The target was a UPF0033 domain-containing protein.

Target sequence: MMNVKQVLDAKGLACPMPIVRTKKAMDTLQTGEVLEVHVTDKGSVKDIPAWANKGGHDIVKHVEEADVLKFWIKKA

Starting nanobody (VHH), numbered sequentially along the chain: QLQLVESGGGLVQAGGSLRLSCTASGSAELMGWFRQGPGKEREFVAVIYESSGFTYYVDSVKGRFTISRDNAKNTLYLQMNSLKSEDTAVYYCAALLSLDSDDWYWGKGTRVTVSS

Computed backbone of the complex, before any changes:
Amino acid sequence: MMNVKQVLDAKGLACPMPIVRTKKAMDTLQTGEVLEVHVTDKGSVKDIPAWANKGGHDIVKHVEEADVLKFWIKKA
Amino acid sequence: QLQLVESGGGLVQAGGSLRLSCTASGSAELMGWFRQGPGKEREFVAVIYESSGFTYYVDSVKGRFTISRDNAKNTLYLQMNSLKSEDTAVYYCAALLSLDSDDWYWGKGTRVTVSS
Repeated sequence: MMNVKQVLDAKGLACPMPIVRTKKAMDTLQTGEVLEVHVTDKGSVKDIPAWANKGGHDIVKHVEEADVLKFWIKKA
Repeated sequence: QLQLVESGGGLVQAGGSLRLSCTASGSAELMGWFRQGPGKEREFVAVIYESSGFTYYVDSVKGRFTISRDNAKNTLYLQMNSLKSEDTAVYYCAALLSLDSDDWYWGKGTRVTVSS
């Protein structure tokens, strides 16, 4: 079972807010901690992994359930 | 009420450059630029965090546009290089006072026309 440090609810937000909120939340975490992010913006399917990879973070899991995209991002 | 006034729009040939300015009447946690092309919905272009200087751009402008801020003048800039006809739009300055809100303040816009 994955130990999530924080869950960010970014459902209903449009670009750029999912990225902005994810960055803000990630900045409060320490290396190795996991952020769980929920979004409904379809652009985030590409934008969040791209942002995380550029920042050196790991996407350890992502799923789509109904219209909600969920990402588990491990802080580098 | 936060007020935003854009300037710097105009007619420019493809490949050319323009710099847009936005003067704000106060501070905001997030400032940015959006644009609306003919017959299109308003789309995100670029944002900058006031506190950290973190920037984020839509893919179509990366490497060509640069967002920056002069805190002493409370002015936001968008340097637009290598302009394409697809960049033709009304450009809007936008701001959020708090990242916990999605209530954007908007300027009235400045028109950019890129001719081929």

All structures and binding effects reported here were predicted by computation, and none is an experimental finding.

When Ser101Gln was made in the binder, recognition of the target was predicted to continue unaltered. Serine and glutamine both only grazed target Met17 and Arg21, so the longer polar side chain found no new partner. The starting design remained the baseline.

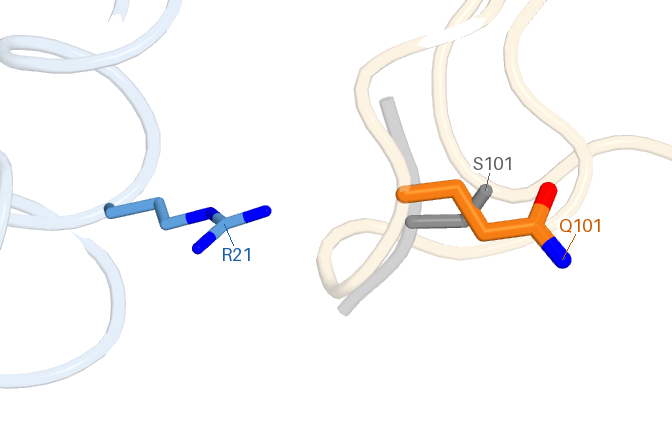
Ser101Gln beside target Arg21, with the old side chain in gray, the new one in orange and the target in blue. Only one of the repeated predictions is pictured each time, with dashes for its possible hydrogen bonds; the description keeps to bonds found in a majority of the models.

The binder bearing Leu99Phe was predicted to hold the target about as well as the baseline, and was set aside. Like leucine, the ring lay against target Val20 and Lys24, while the backbone kept its hydrogen bond to target Arg21. A new contact between binder Phe34 and target Pro16 brought no evident advantage.

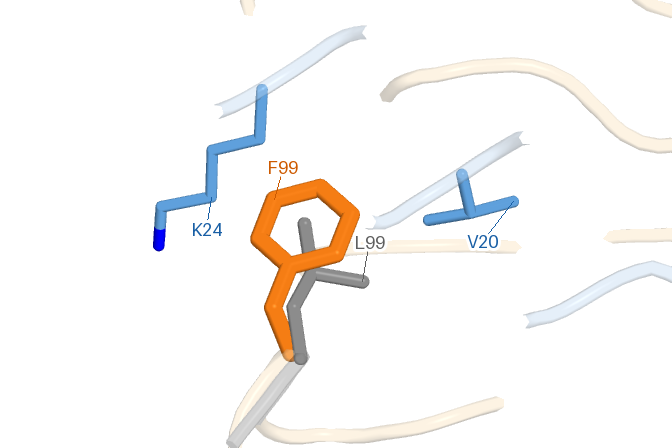
Leu99Phe with target Val20 and Lys24.

Trp104Met was likely neutral for binding and was not retained. Tryptophan had only brushed target Pro16 and Met17, and methionine made no lasting contact, so there was apparently little to lose. Elsewhere, binder Leu30 reached target Met17, and binder Asp59 no longer sat near the like charge of target Asp47.

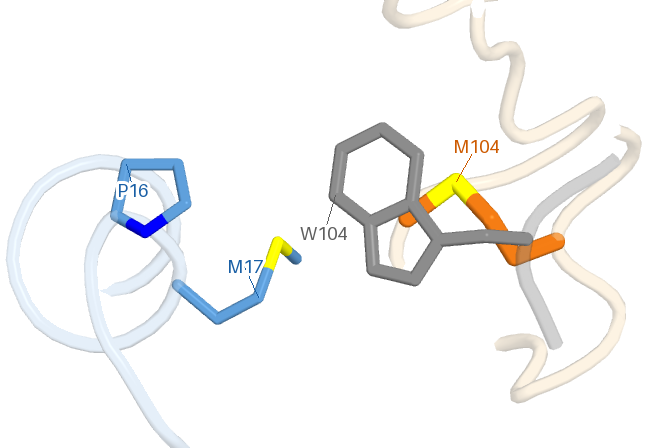
Trp104Met with target Pro16 and Met17.

With Leu99Tyr, the modelled complex seemed just as tightly bound, and the baseline stood. Tyrosine gave up the contact with target Val20 but still rested on target Lys24 and kept the backbone hydrogen bond to target Arg21.

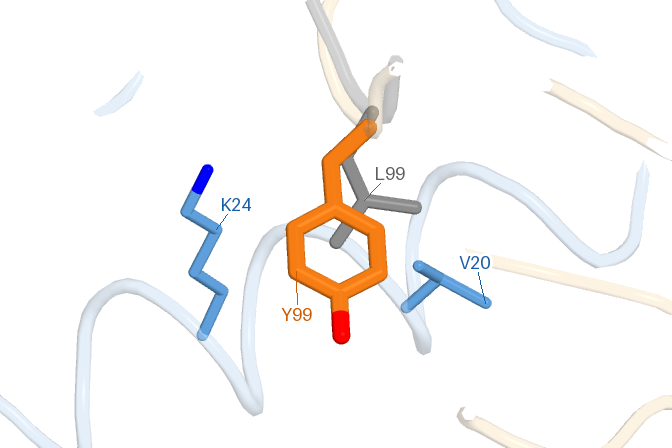
Leu99Tyr with target Val20 and Lys24.

The next step concerned Leu99Asp, which left predicted binding about the same and was not kept. Aspartate exchanged packing against target Val20 for a salt bridge with target Lys24, and binder Val47 lost contact with target Pro16. Every residue tried at position 99 kept the packing on target Lys24 and the backbone bond to target Arg21, which may explain why such different side chains were tolerated.

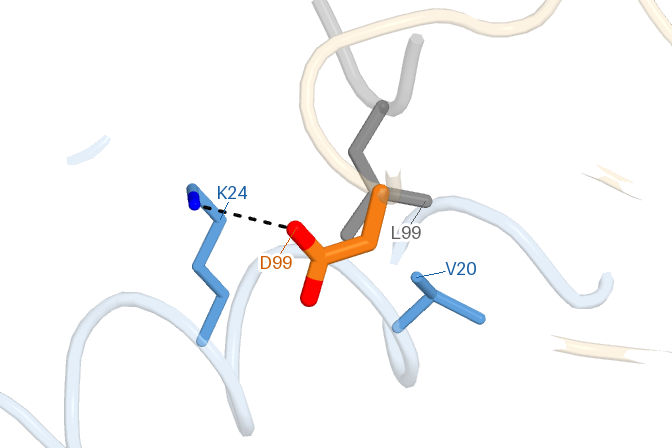
Leu99Asp with target Val20 and Lys24.

When Ser52Asp was made, recognition of the target was predicted to improve. Serine had no stable contact, whereas aspartate formed a salt bridge with target Lys23. A negative charge near this lysine presumably outweighed the cost of approaching the acidic target Asp27. This variant became the baseline.

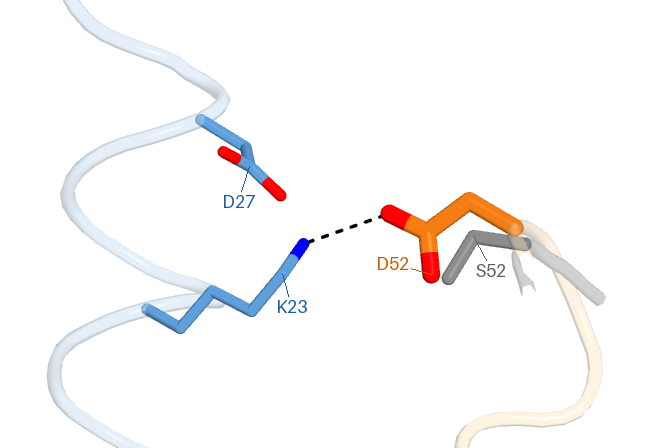
Ser52Asp with target Lys23 and Asp27.

The binder bearing Leu30Tyr and Asp52Gln was predicted to hold the target far worse than the baseline, and was dropped. It could not be placed reliably on the target, leaving its contacts unknown. The bulky tyrosine may not have fitted where leucine met target Val20, and glutamine removed the charge that had paired with target Lys23, but the two effects could not be separated.

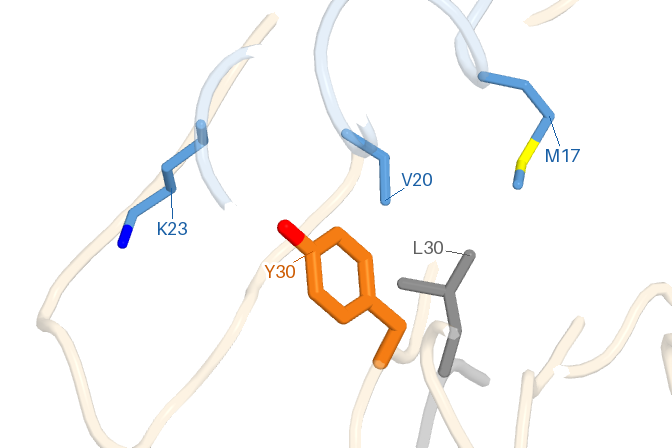
Leu30Tyr with target Met17, Val20 and Lys23.

Asp52Glu was likely neutral for binding, and aspartate stayed. Glutamate made no persistent contact, losing both the salt bridge with target Lys23 and the proximity to target Asp27, while binder Leu30 gained contact with target Met17. These changes may have cancelled out, or negative charge in this region may have mattered more than a particular ion pair.

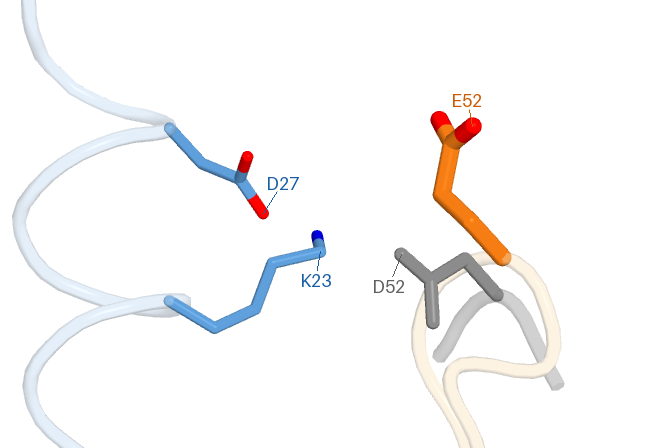
Asp52Glu with target Lys23 and Asp27.

With Glu50Val, the modelled complex seemed more tightly bound. Neither residue touched the target consistently, so the contacts did not explain the gain. Val50 joined Asp52 in the baseline.

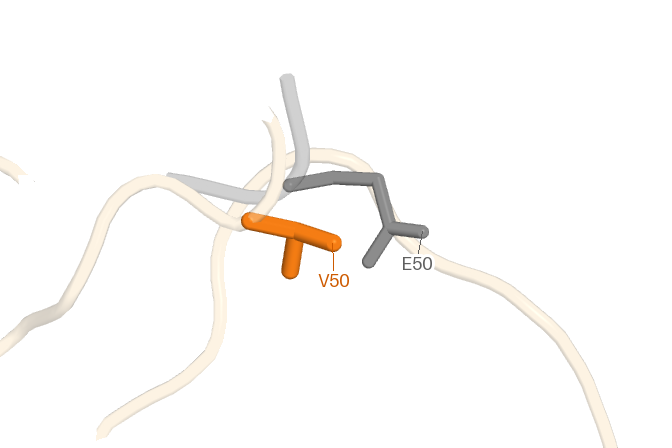
Glu50Val, with no target residue close enough to be drawn.

The following step combined Tyr49Phe and Trp104Phe, which together were predicted to help binding. Phe49 shed the tyrosine's hydrogen bonds to the backbone of target Val20 and Lys24 but remained against target Val20 and Lys23. Phe104 settled on target Met17, which tryptophan had only skimmed, and binder Ser101 gained a backbone hydrogen bond to target Arg21. The smaller rings may have fitted this helix more closely, although neither could be credited alone. Both were carried forward.

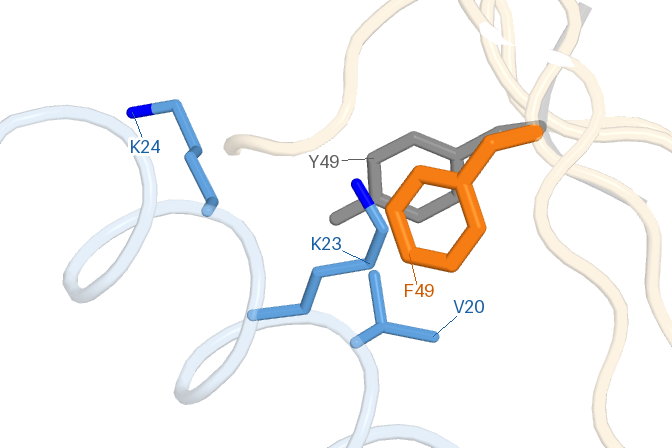
Tyr49Phe with target Val20, Lys23 and Lys24.

When Tyr56Lys was made, recognition of the target was predicted to deteriorate. Tyrosine had packed against target Ile19 and Asp47 and hydrogen-bonded to the latter. Lysine reached target Cys15 and formed a salt bridge with target Asp47, but left Ile19. Among other shifts, binder Phe34 lost target Pro16, and binder Phe54 moved from target Lys23 to target Lys54. The ion pair apparently could not replace the ring's packing, and tyrosine was kept.

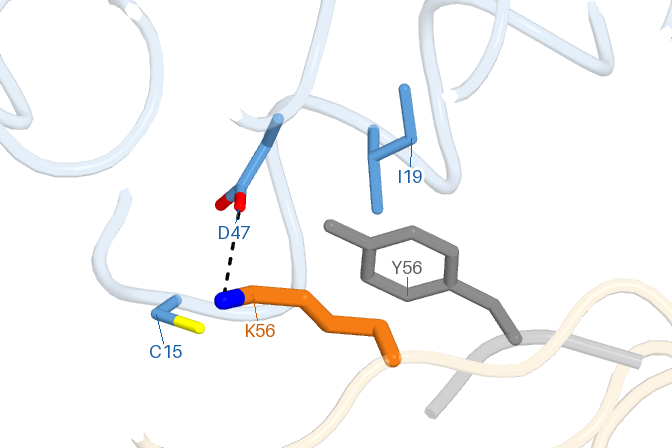
Tyr56Lys with target Cys15, Ile19 and Asp47.

The binder bearing Phe54Glu was predicted to hold the target better than the baseline, and replaced it. Phenylalanine had lain against target Lys23 and Trp51. Glutamate still packed on the lysine, but added a salt bridge to it and a hydrogen bond to the tryptophan. A carboxylate probably suited this site because it could engage the polar groups of both residues. Binder Leu99 also regained contact with target Val20.

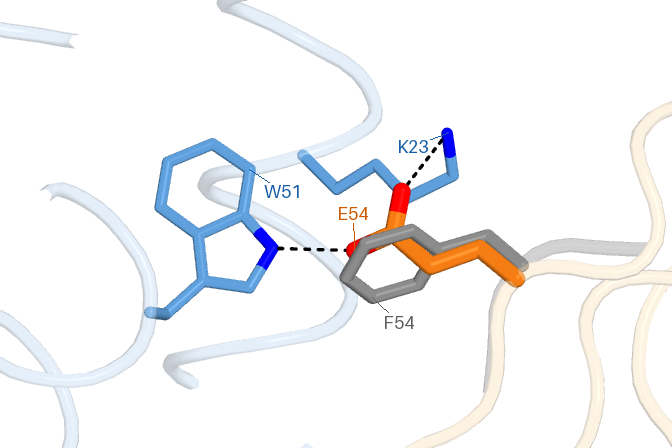
Phe54Glu with target Lys23 and Trp51.

Tyr56Phe was likely neutral for binding and was not adopted. Phenylalanine stayed against target Ile19 and Asp47, but lost the hydrogen bond to that aspartate and the contact with target Pro16. This suggested that the ring mattered more than its hydroxyl.

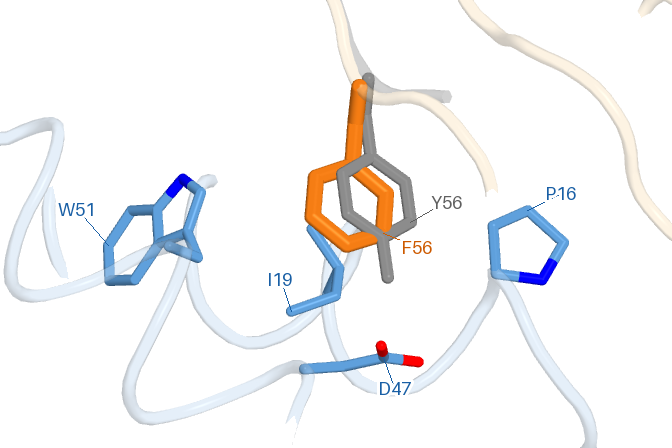
Tyr56Phe with target Pro16, Ile19, Asp47 and Trp51.

With Glu54Asp and Tyr56Asn, the modelled complex seemed more loosely bound, and neither substitution was kept. Binder Asp54 formed salt bridges with target Lys23 and Lys54 but lacked the hydrogen bond to target Trp51. Binder Asn56 only grazed target Ile19, whereas tyrosine had covered target Pro16, Ile19 and Asp47. Either loss could have been responsible, and a contact gained between binder Val47 and target Pro16 did not compensate.

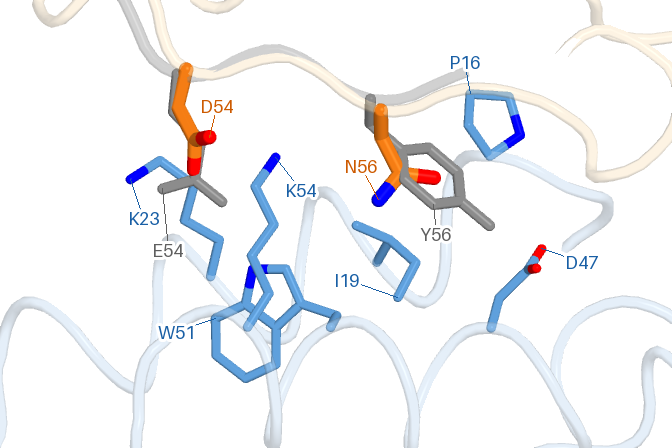
Glu54Asp and Tyr56Asn with target Pro16, Ile19, Lys23, Asp47, Trp51 and Lys54.

The next step concerned Leu30Arg, which was predicted to hurt binding severely and was discarded. Leucine had rested on target Val20, whereas the variant had no dependable binding orientation. A long, charged side chain was plausibly a poor match for this nonpolar spot.

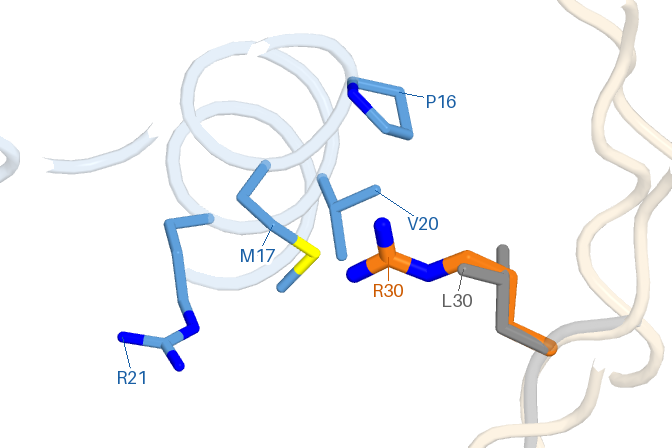
Leu30Arg, laid onto the earlier design's pose, with target Pro16, Met17, Val20 and Arg21.

When Val47Ser and Ser101Glu were made, recognition of the target was predicted to deteriorate sharply, and the baseline stood. Binder position 47 still only brushed target Pro16, and position 101 kept its backbone hydrogen bond to target Arg21. Elsewhere, binder Asp102 lost target Met17, binder Phe104 gained target Pro16, and binder Asp52 no longer lay near target Asp27. These modest shifts neither explained so large a decline nor showed which substitution caused it.

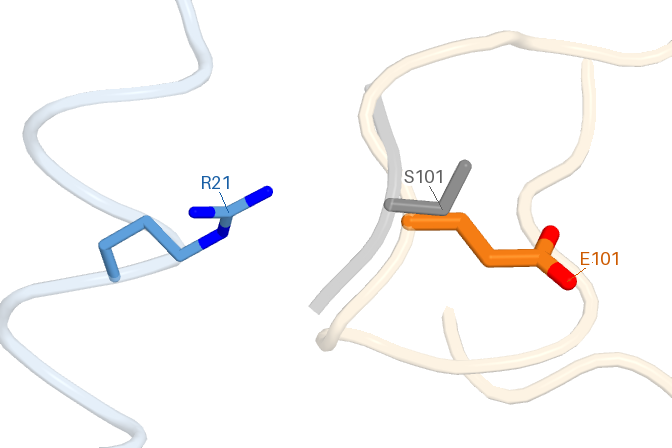
Ser101Glu with target Arg21.

The binder bearing Phe49Trp was predicted to hold the target worse than the baseline, so phenylalanine stayed. Both rings met target Val20 and Lys23, but with tryptophan, binder Leu99 lost its contact with target Val20. Binder Val47 also reached target Pro16, and binder Asp52 drew away from target Asp27. The larger ring may have disturbed the fit of its neighbours.

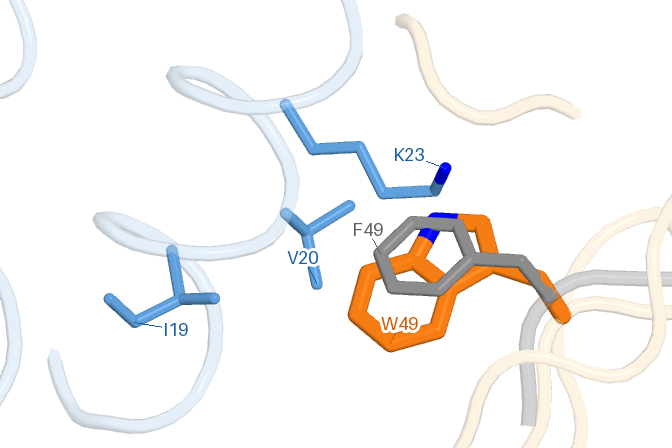
Phe49Trp with target Ile19, Val20 and Lys23.

Val50Lys together with Asp102Asn was likely neutral for binding, and the pair was not retained. Binder position 50 still had no regular contact with the target, while position 102 traded packing on target Met17 for a hydrogen bond to target Arg21, possibly an even exchange.

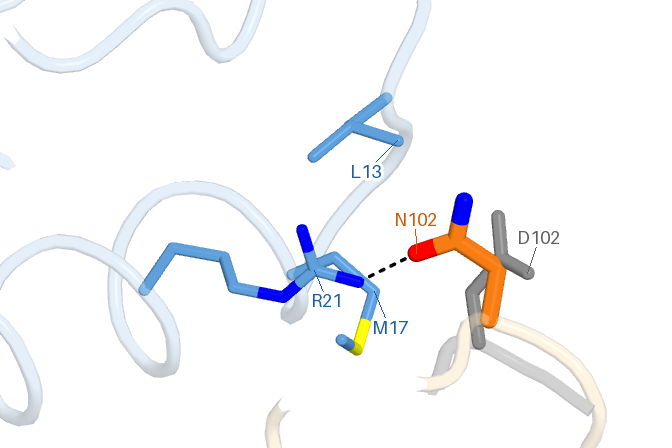
Asp102Asn with target Leu13, Met17 and Arg21.

The best design overall carried Tyr49Phe, Glu50Val, Ser52Asp, Phe54Glu and Trp104Phe. It was predicted to bind far better than the starting nanobody, and its interface was modelled with confidence.

Final sequence: QLQLVESGGGLVQAGGSLRLSCTASGSAELMGWFRQGPGKEREFVAVIFVSDGETYYVDSVKGRFTISRDNAKNTLYLQMNSLKSEDTAVYYCAALLSLDSDDFYWGKGTRVTVSS

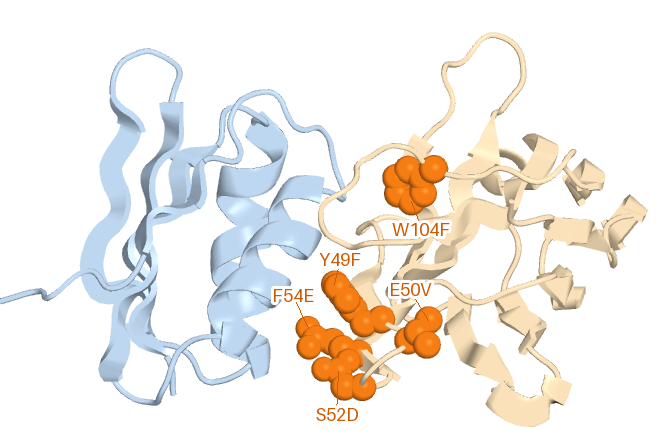
The whole final complex, with the target in pale blue, the binder in pale orange and the side chains that differ from the start as orange spheres.

Taken together, the predictions favored a binder that covered the target's nonpolar surface from Cys15 to Val20 with well-fitted hydrophobic side chains. Binder Leu30 and Phe49 lay on target Val20, binder Phe34 and Phe44 on target Pro16, and binder Leu96 and Phe104 on target Met17. Binder position 56 did best with an aromatic ring, tyrosine or phenylalanine, against target Ile19 and Asp47.

Around this core, the predictions favored acidic residues facing the target's lysines: aspartate or glutamate at binder position 52, and glutamate at 54, where it engaged target Lys23 and Trp51. Binder Asp100 paired with target Lys24, and the backbone of binder residues 99 to 101 held target Arg21, with wide freedom of side chain at 99. Valine was preferred to glutamate at binder position 50, despite making no steady contact.

The binder changes to avoid were arginine at 30, tryptophan at 49 and lysine at 56, even though that lysine offered a salt bridge. The predictions also disfavored Leu30Tyr with Asp52Gln, Glu54Asp with Tyr56Asn, and Val47Ser with Ser101Glu, each assessed only as a pair.